The target was a fimbrial-type adhesion domain-containing protein from Enterobacteriaceae.

Target sequence: MKLCFLSAAAILVAGITTQAQAADLANIDFAGNITTSTCDVSIDGAGTSKEIKLDDITVPSMKAATSTPAQKASFGITVKNCAASVVDGGKVKGQFSTTGNYNSTTQALLNTDLSGDKDAGFRVQDTATNTIIDFKSALPQSEATYSATNGAAFNYTVGYIYSGTGTPTIGSVKANTTFTTTYP

Starting minibinder sequence: QSETAFIFIQPASKNSGTFYYYAELYNKLKKYAEGDDEESRQYREMMKEIERLMREHEEEERRRRQ

Predicted starting complex, target first:
């Protein structure tokens, strides 16, 4: 008798899991607002996509930027207006990933602009924990507490880091990354 | 449940070939966007944002060449 009730509960859990796997939040951003389990994710209030701009860097400054990032900028990612399944005090996890190159020794997201130095790059750091983001991590790198009033917030710095041993080549330095939030 | 955001890190200077960088990135992402899985769908969404960014930089590129 009680085992049968647990089986029914497992079926409901599977249904919920299916909804989570069909997280069509990005599709809703294009066509309208029909969703059961989505949040509004925004980068500095600019929606789900943003160009993060750093001041230009000189060759000597790039060469010196081997352990301390140069020309740092800050950015934030907010998660708001979540469905009721994300309750006050719940945790939202954040994970950076990239199809580009990551140097795990220098902890740098490397330049993907072919017109520039392949060993120039960027380092991203979580300001809440002072941890450097590993773009090849299989696990979320950040966590934030959600509130229904204020949402959740992730805060980062990004700066230039040089992974080469010679003189940096003049040229453009660009990278890209995807930030994925997950929650119960 | 998950949501995805796309972040493009670059210099502030407008003297770069940003339009052409995005065009090349778009072409590189095509092979990752071909499947029916969630990861492929996310790459297709990223490619749509890149198209938008290309349009934004296309007009700027034309003005710079005049």
């Amino acid at each position: 008798m009680k085992l049968c009730f647990l089986s029914a509960a497992a079926i409901l859990v599977a249904g919920i899991t299916t909804q989570a796997q069909a997280a069509d939040l990005a599709n809703i951003d294009f066509a309208g607002n029909i969703t059961t389990s989505t949040c509004d994710v925004s980068i500095d209030g600019a929606g789900t996509s943003k160009e993060i701009k750093l001041d230009d860097i000189t060759v000597p400054s790039m060469k010196a930027a081997t352990s301390t990032p140069a020309q740092k900028a800050s950015f934030g990612i907010t998660v708001k207006n979540c469905a009721a399944s994300v309750v006050d005090g719940g945790k939202v996890k954040g994970q950076f990933s990239t199809t580009g190159n990551y140097n795990s020794t220098t902890q740098a997201l490397l330049n993907t602009d072919l017109s520039g130095d392949k060993d120039a790059g960027f380092r991203v750091q979580d300001t809440a924990t002072n941890t450097i983001i590993d773009f090849k991590s299989a696990l979320p790198q950040s966590e934030a507490t959600y509130s229904a009033t204020n949402g959740a917030a992730f805060n980062y710095t990004v700066g230039y880091i040089y992974s080469g041993t010679g003189t940096p080549t003049i040229g453009s330095v660009k990278a890209n990354t995807t930030f994925t939030t997950t929650y119960p | 449940q998950s949501e995805t955001a796309f972040i493009f890190i670059q210099p502030a200077s407008k003297n770069s070939g940003t339009f052409y960088y995005y065009a090349e990135l778009y072409n590189k992402l095509k092979k990752y966007a071909e499947g029916d899985d969630e990861e492929s769908r996310q790459y297709r969404e990223m490619m749509k944002e890149i198209e938008r960014l290309m349009r934004e930089h296309e007009e700027e590129e034309r003005r710079r060449r005049q």

Every structure and binding outcome below was predicted by computation rather than measured.

## Variant 1: Ser13Lys

Binder Ser13, in a loop, only grazed target Asp56. Our model estimated that Ser13Lys diminished binding, so the starting design remained the parent. Lysine lay against Asp56 without forming a salt bridge, while binder Glu3 lost its hydrogen bond to the target Cys39 backbone. Such distant losses may have outweighed the local gain.

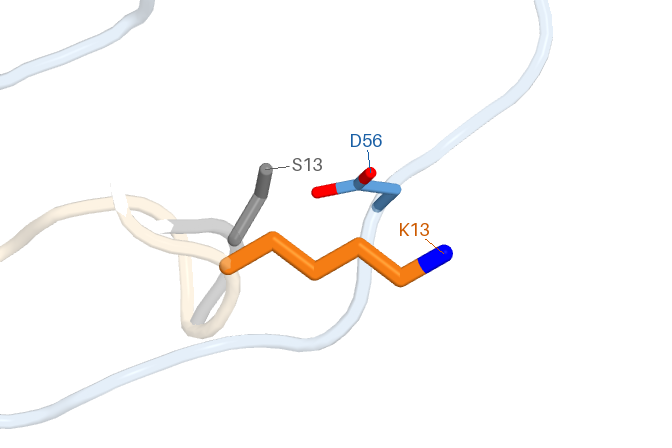
Ser13Lys beside target Asp56, with the old side chain gray, the new one orange and target residues blue. Here and below, any dashes link polar atoms that lie close in one sampled model; the text counts only contacts that most of the models share.

## Variant 2: Leu25Ala, Glu49Phe, Arg52Lys

In the binder's helices, Leu25 rested against target Asn176, Glu49 met target Ser49, and Arg52 brushed that same serine. Relative to the parent, these mutations greatly weakened the predicted association. No reliable complex emerged, leaving the cause unresolved, and all were discarded.

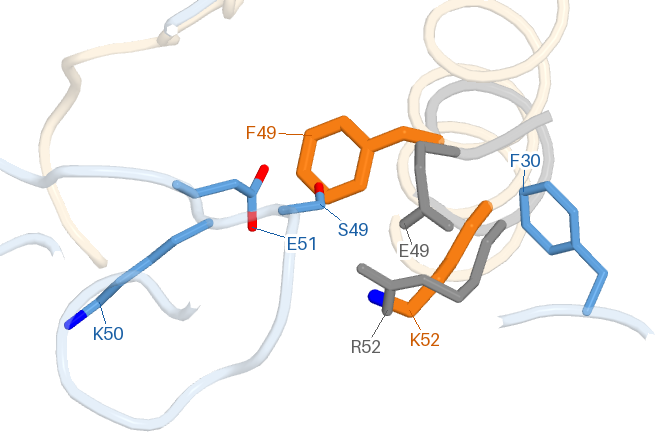
Glu49Phe and Arg52Lys overlaid on the parent's pose, near target Ser49, Lys50 and Glu51.

## Variant 3: Tyr21Leu, Met46Tyr

Binder Tyr21 hydrogen-bonded to target Thr112 and lay against Asp113 and Lys174, while binder Met46 touched target Asn176. In the predictions, the pair appeared to compromise binding severely and was dropped. The binder could not be placed with confidence. Leucine lacks tyrosine's ring and hydroxyl, a plausible cost, though neither mutation was isolated.

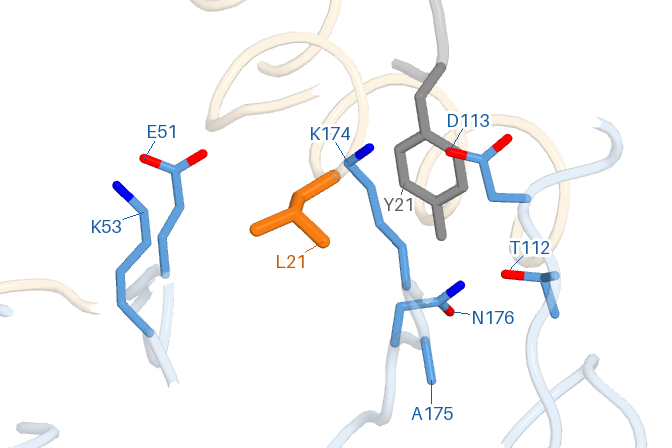
Tyr21Leu overlaid on the parent's pose, near target Thr112, Asp113 and Lys174.

## Variant 4: Ser2Lys, Ala5Ile, Tyr21Trp

Binder Ser2 skimmed target Thr180 through Tyr183. Ala5, on the binder's strand, touched target Ile43 and Thr48 and paired with the Phe179 backbone. Binder Tyr21 met target Thr112, Asp113 and Lys174. For the modelled complex, this combination was affinity-enhancing, and it became the parent.

Lys2 settled against target Thr180 and Thr182, and Ile5 additionally reached Val41, Ser42 and Ile77. Trp21 kept the Thr112 hydrogen bond and extended to Ala175 and Asn176. The larger side chains probably buried more surface, although their separate contributions were unknown.

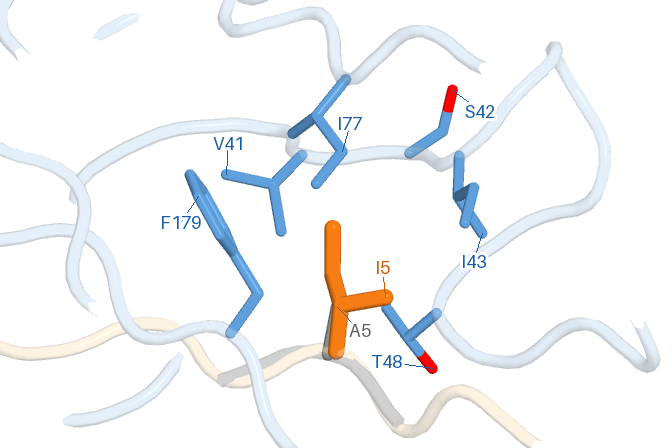
Ala5Ile among target Val41, Ser42, Ile43, Thr48, Ile77 and Phe179.

## Variant 5: Ile5Val, Leu25Ile

Binder Ile5 occupied the pocket around target Val41, Ile43 and Ile77, and binder Leu25 leaned on target Asn176. The computed result was that these mutations probably impaired binding greatly, so neither was kept. Valine no longer reached Ser42, Thr48 or Ile77, and Ile25 scarcely met Asn176. Both changes preserved hydrophobicity, suggesting that length and shape mattered at one or both sites.

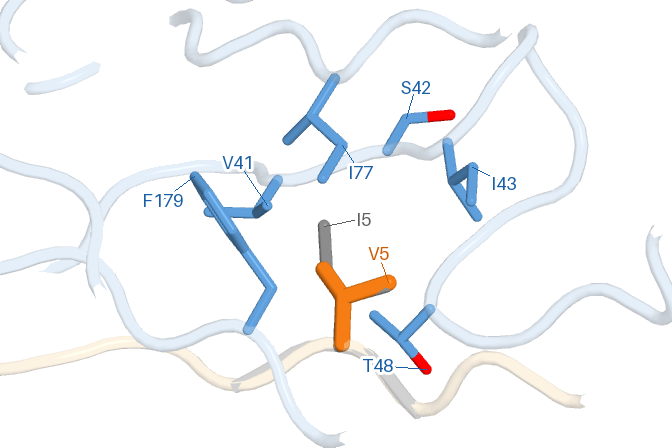
Ile5Val with target Val41, Ser42, Ile43, Thr48 and Ile77.

## Variant 6: Glu3Met

Binder Glu3, early in the strand, hydrogen-bonded to the target Thr38 backbone, touched Val41 and Tyr183, and paired with Thr181. The predicted affinity conferred by Glu3Met trailed far behind that of the parent, which was retained. Methionine preserved the packing and strand pairing but lost the Thr38 bond, suggesting that the carboxylate anchored this end of the strand.

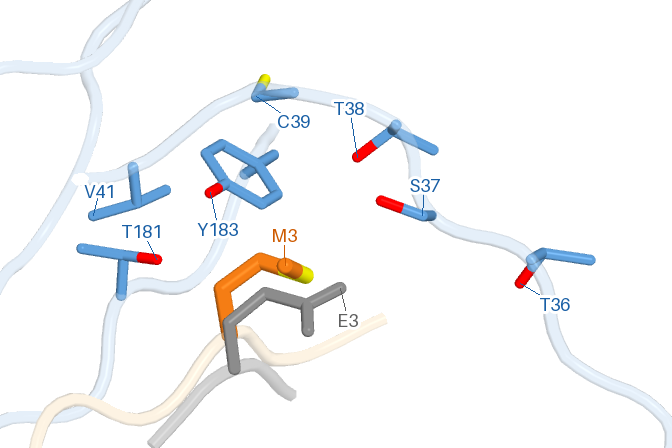
Glu3Met near target Thr38, Val41, Thr181 and Tyr183.

## Variant 7: Ile9Ala

Binder Ile9 pointed from the strand toward target Leu54, Phe122 and Val158, and paired with the Ala175 backbone. Our model estimated that Ile9Ala sharply diminished binding, and it was set aside. No dependable binding arrangement was found. Alanine's methyl group presumably left this hydrophobic pocket underfilled.

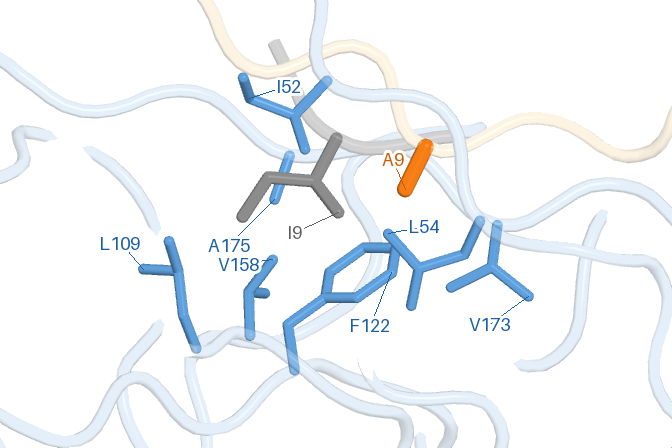
Ile9Ala with target Leu54, Phe122, Val158 and Ala175.

## Variant 8: Glu3Arg, Ile9Leu, Glu24Lys

Binder Glu3 bonded to the target Thr38 backbone, Ile9 filled the pocket at target Phe122, and Glu24, in the first helix, grazed target Leu114. Relative to the parent, the modelled association was much weaker, and the variant was dropped. Its placement was uncertain. Losing the Glu3 carboxylate again could have sufficed, so this said little about the other mutations.

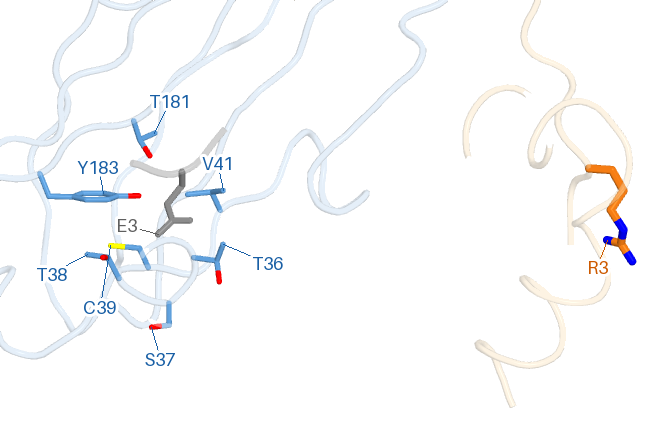
Glu3Arg overlaid on the parent's pose, near target Thr38, Val41 and Tyr183.

## Variant 9: Asn15Asp, Met46Tyr

Binder Asn15, in the loop after the strand, hydrogen-bonded to target Lys174. Binder Met46, in the second helix, touched target Asn176 and Thr178. According to the calculations, the pair appeared to boost binding, and it was carried forward.

Asp15 formed a salt bridge with Lys174 and a hydrogen bond to target Ser172, despite the like charge of target Asp113 nearby. Tyr46 stayed against Thr178 and hydrogen-bonded to Asn176. Either could explain the gain. Tyrosine's acceptance here also pointed toward Tyr21Leu as the problem in variant 3, although the parents differed.

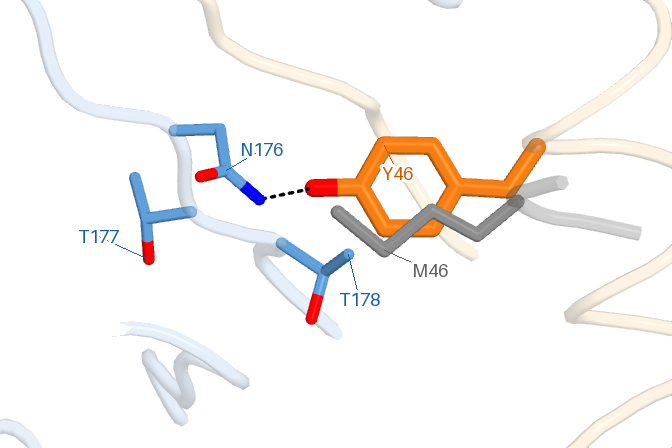
Met46Tyr beside target Asn176, Thr177 and Thr178.

## Variant 10: Phe6Met, Tyr46Phe, Glu49Pro

Binder Phe6 paired with the backbone of target Thr48 and Lys50 and touched Thr178. Binder Tyr46 and Glu49 hydrogen-bonded to target Asn176 and Ser49, respectively. For the complex, this set was predicted to be strongly affinity-reducing, and it was not adopted. No trustworthy structure resulted. Proline may have disrupted the second helix, but the lost Phe6 ring or Tyr46 hydroxyl could also have mattered.

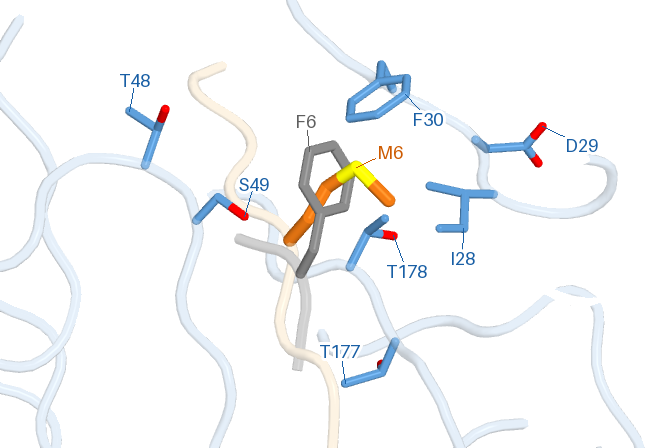
Phe6Met near target Thr48, Ser49 and Thr178.

## Variant 11: Gln1Asn

Gln1, at the binder's tip, made only glancing contact around target Thr38 and Tyr183. By prediction, Gln1Asn probably made little difference to binding, and the parent stood. Asparagine was similarly loose near target Ser37 and Tyr183, so shortening the amide side chain apparently sacrificed little.

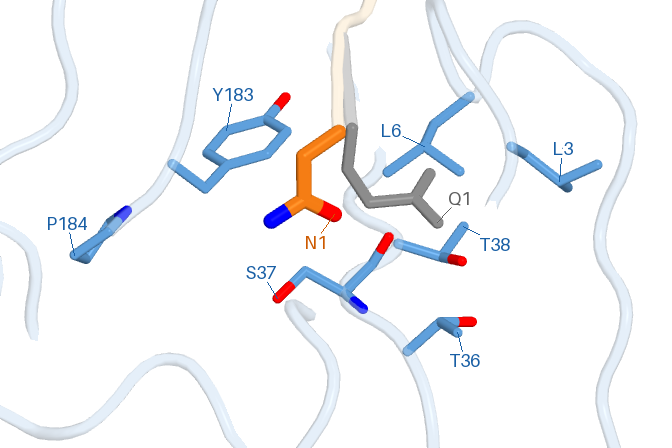
Gln1Asn near target Thr36, Ser37, Thr38 and Tyr183.

## Variant 12: Ile7Phe, Ala12Trp, Tyr32Ser

Binder Ile7 sat among target Ile43, Ile52 and Thr177, Ala12 paired with the target Leu54 backbone, and Tyr32 brushed target Thr99. The computed affinity of this variant fell far below the parent's, and it was discarded. The complex could not be modelled reliably. A bulky ring at position 7 or 12 may have crowded the interface, though neither was tested alone.

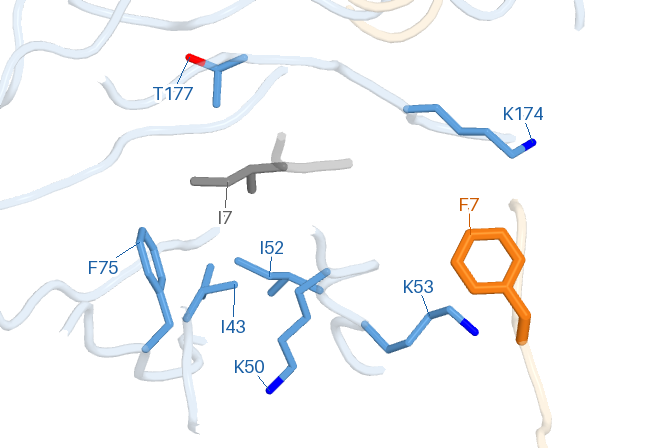
Ile7Phe overlaid on the parent's pose, among target Ile43, Ile52, Phe75 and Thr177.

## Variant 13: Trp21Tyr

Binder Trp21 hydrogen-bonded to target Thr112 and covered Asp113 and Lys174 through Asn176. Our model estimated that reverting to tyrosine greatly diminished binding, so tryptophan stayed. Tyrosine hydrogen-bonded to both Thr112 and Asn176 but no longer packed against Ala175 or Asn176. The broad indole surface seemed more valuable than an added hydrogen bond, supporting a role for Trp21 in variant 4.

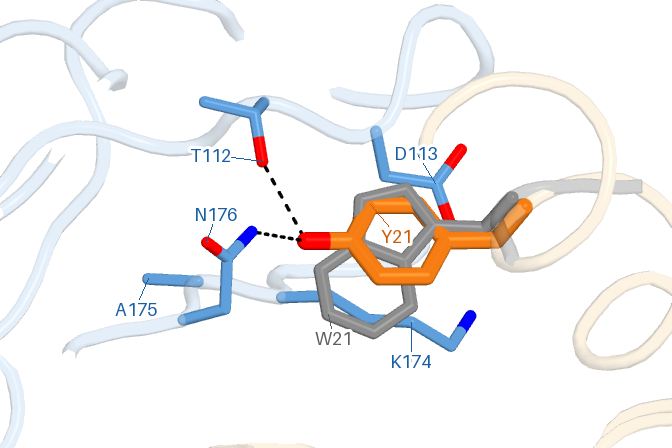
Trp21Tyr with target Thr112, Asp113, Lys174, Ala175 and Asn176.

## Variant 14: Gln10Met

Binder Gln10, late in the strand, hydrogen-bonded to target Glu51, lay against Glu51, Lys53 and Lys174, and paired with the Ile52 and Leu54 backbone. Relative to the parent, Gln10Met strengthened the predicted association, and this variant became the parent.

Methionine gave up the side-chain hydrogen bond but kept the remaining contacts. It may have suited the aliphatic stems of these charged residues while costing less to desolvate. Binder Glu56 also ceased to sit close to target Glu51, possibly easing repulsion.

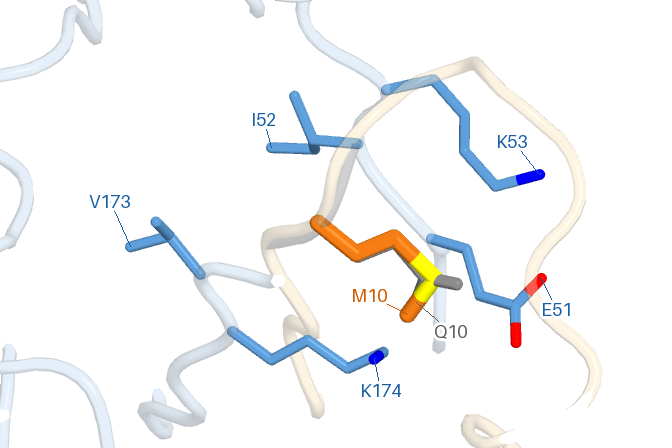
Gln10Met among target Glu51, Lys53 and Lys174.

## Variant 15: Gly17Ser, Leu53Phe

In the binder's helices, Gly17 lightly met target Lys174, and Leu53 rested on target Glu51. The pair appeared neutral in the predictions and was not carried forward. Ser17 hydrogen-bonded to target Asp113 and Lys174, and Phe53 spread across target Ser49, Lys50 and Glu51. The contacts did not explain why no gain followed.

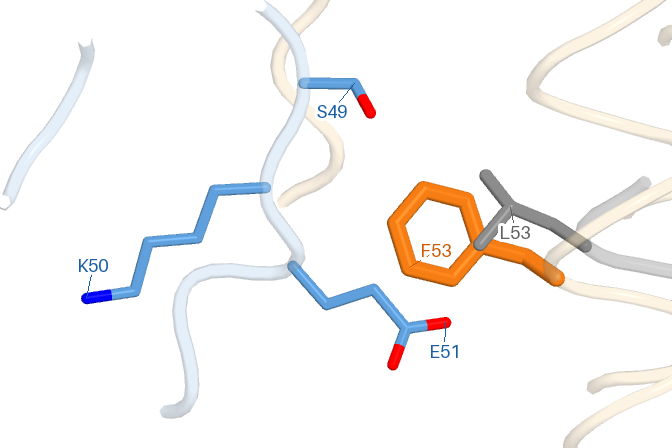
Leu53Phe beside target Ser49, Lys50 and Glu51.

## Variant 16: Glu3Met, Thr18Asn, Tyr43Asn

Binder Glu3 hydrogen-bonded to the target Thr38 backbone and to Tyr183, while binder Thr18 and Tyr43 touched target Lys174 and Thr99, respectively. For the modelled complex, the combination was affinity-reducing, and the parent was kept. Met3 lost those hydrogen bonds, Asn43 had no consistent target contact, and Asn18 gained a hydrogen bond to Lys174. The decline agreed with variant 6, but could not be assigned to Glu3Met alone.

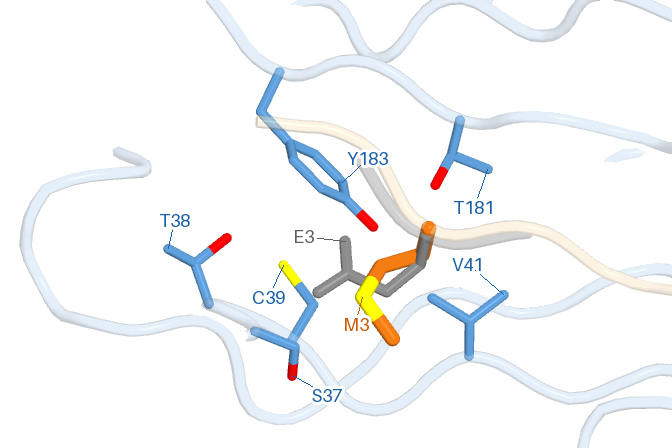
Glu3Met near target Ser37, Thr38, Val41 and Tyr183.

## Variant 17: His57Phe

Binder His57, in the second helix, hydrogen-bonded to target Glu51. The prediction was that His57Phe probably impaired binding, so histidine was retained. Phenylalanine made no lasting contact with the target, likely because its ring offered the carboxylate no hydrogen-bond donor.

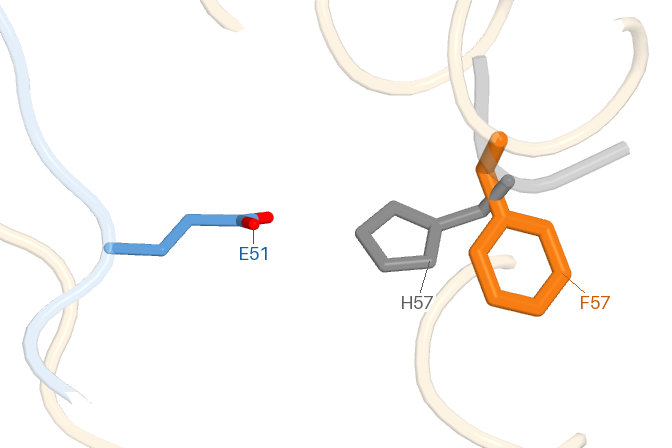
His57Phe beside target Glu51.

## Variant 18: Ile5Met, Trp21Met

Binder Ile5 filled the pocket around target Val41 and Ile77, and binder Trp21 spanned target Asp113 and Lys174 through Asn176. The predicted affinity with methionine at both positions trailed the parent's by a wide margin, and the variant was dropped. No credible bound structure appeared. Flexible methionine may have replaced the branched isoleucine or the flat indole poorly, or both.

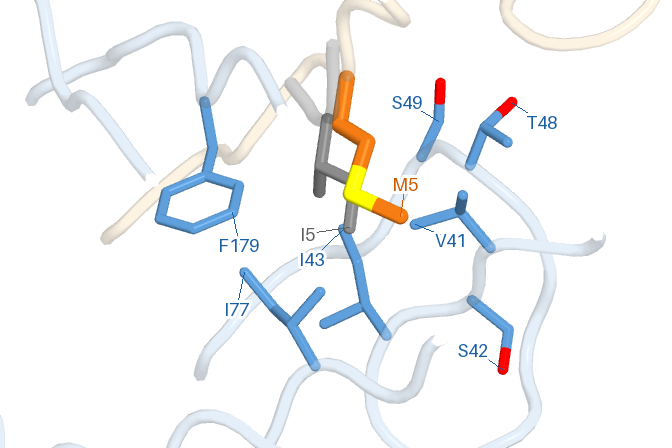
Ile5Met among target Val41, Ile43, Thr48 and Ile77.

## Final design and target preferences

The best design was variant 14, carrying Ser2Lys, Ala5Ile, Gln10Met, Asn15Asp, Tyr21Trp and Met46Tyr. It was predicted to bind far better than the starting design, with a confidently modelled interface.

Final sequence: QKETIFIFIMPASKDSGTFYWYAELYNKLKKYAEGDDEESRQYREYMKEIERLMREHEEEERRRRQ

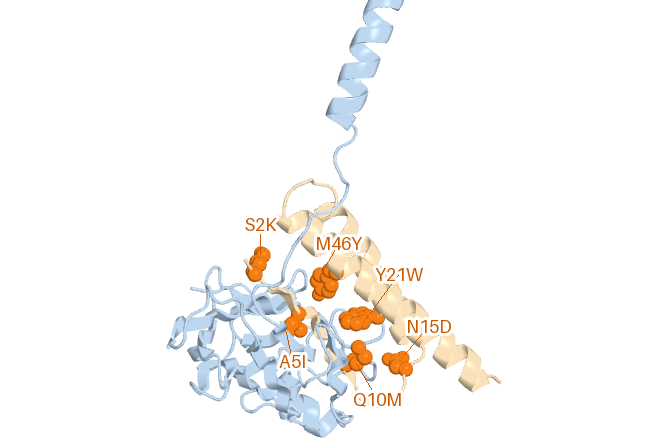
The final complex, with the target pale blue, the binder pale orange and side chains that differ from the start shown as orange spheres.

The predictions favored a binder strand paired on one side with target Thr48 through Leu54 and on the other with Ala175 through Thr181. Isoleucines at binder positions 5, 7 and 9 filled the hydrophobic groove between them, with direct evidence for the need for bulk at 9. Position 3 favored glutamate, able to bond to the target Thr38 backbone, and position 10 favored methionine over glutamine.

In the binder's helices, the predictions favored tryptophan at 21, covering target Lys174 through Asn176, and a hydrogen-bond donor at 57 facing target Glu51. Binder Asp15 near target Lys174 and Tyr46 near target Asn176 were favored as a pair, while position 1 tolerated a conservative change.

The models argued against removing the Glu3 carboxylate, shrinking Ile9 or Trp21, and placing lysine at 13 or phenylalanine at 57. Replacing Ile5, enlarging Ile7 and putting proline in the second helix also looked risky, though these were tested only in combinations. Added contacts alone did not ensure better predicted binding.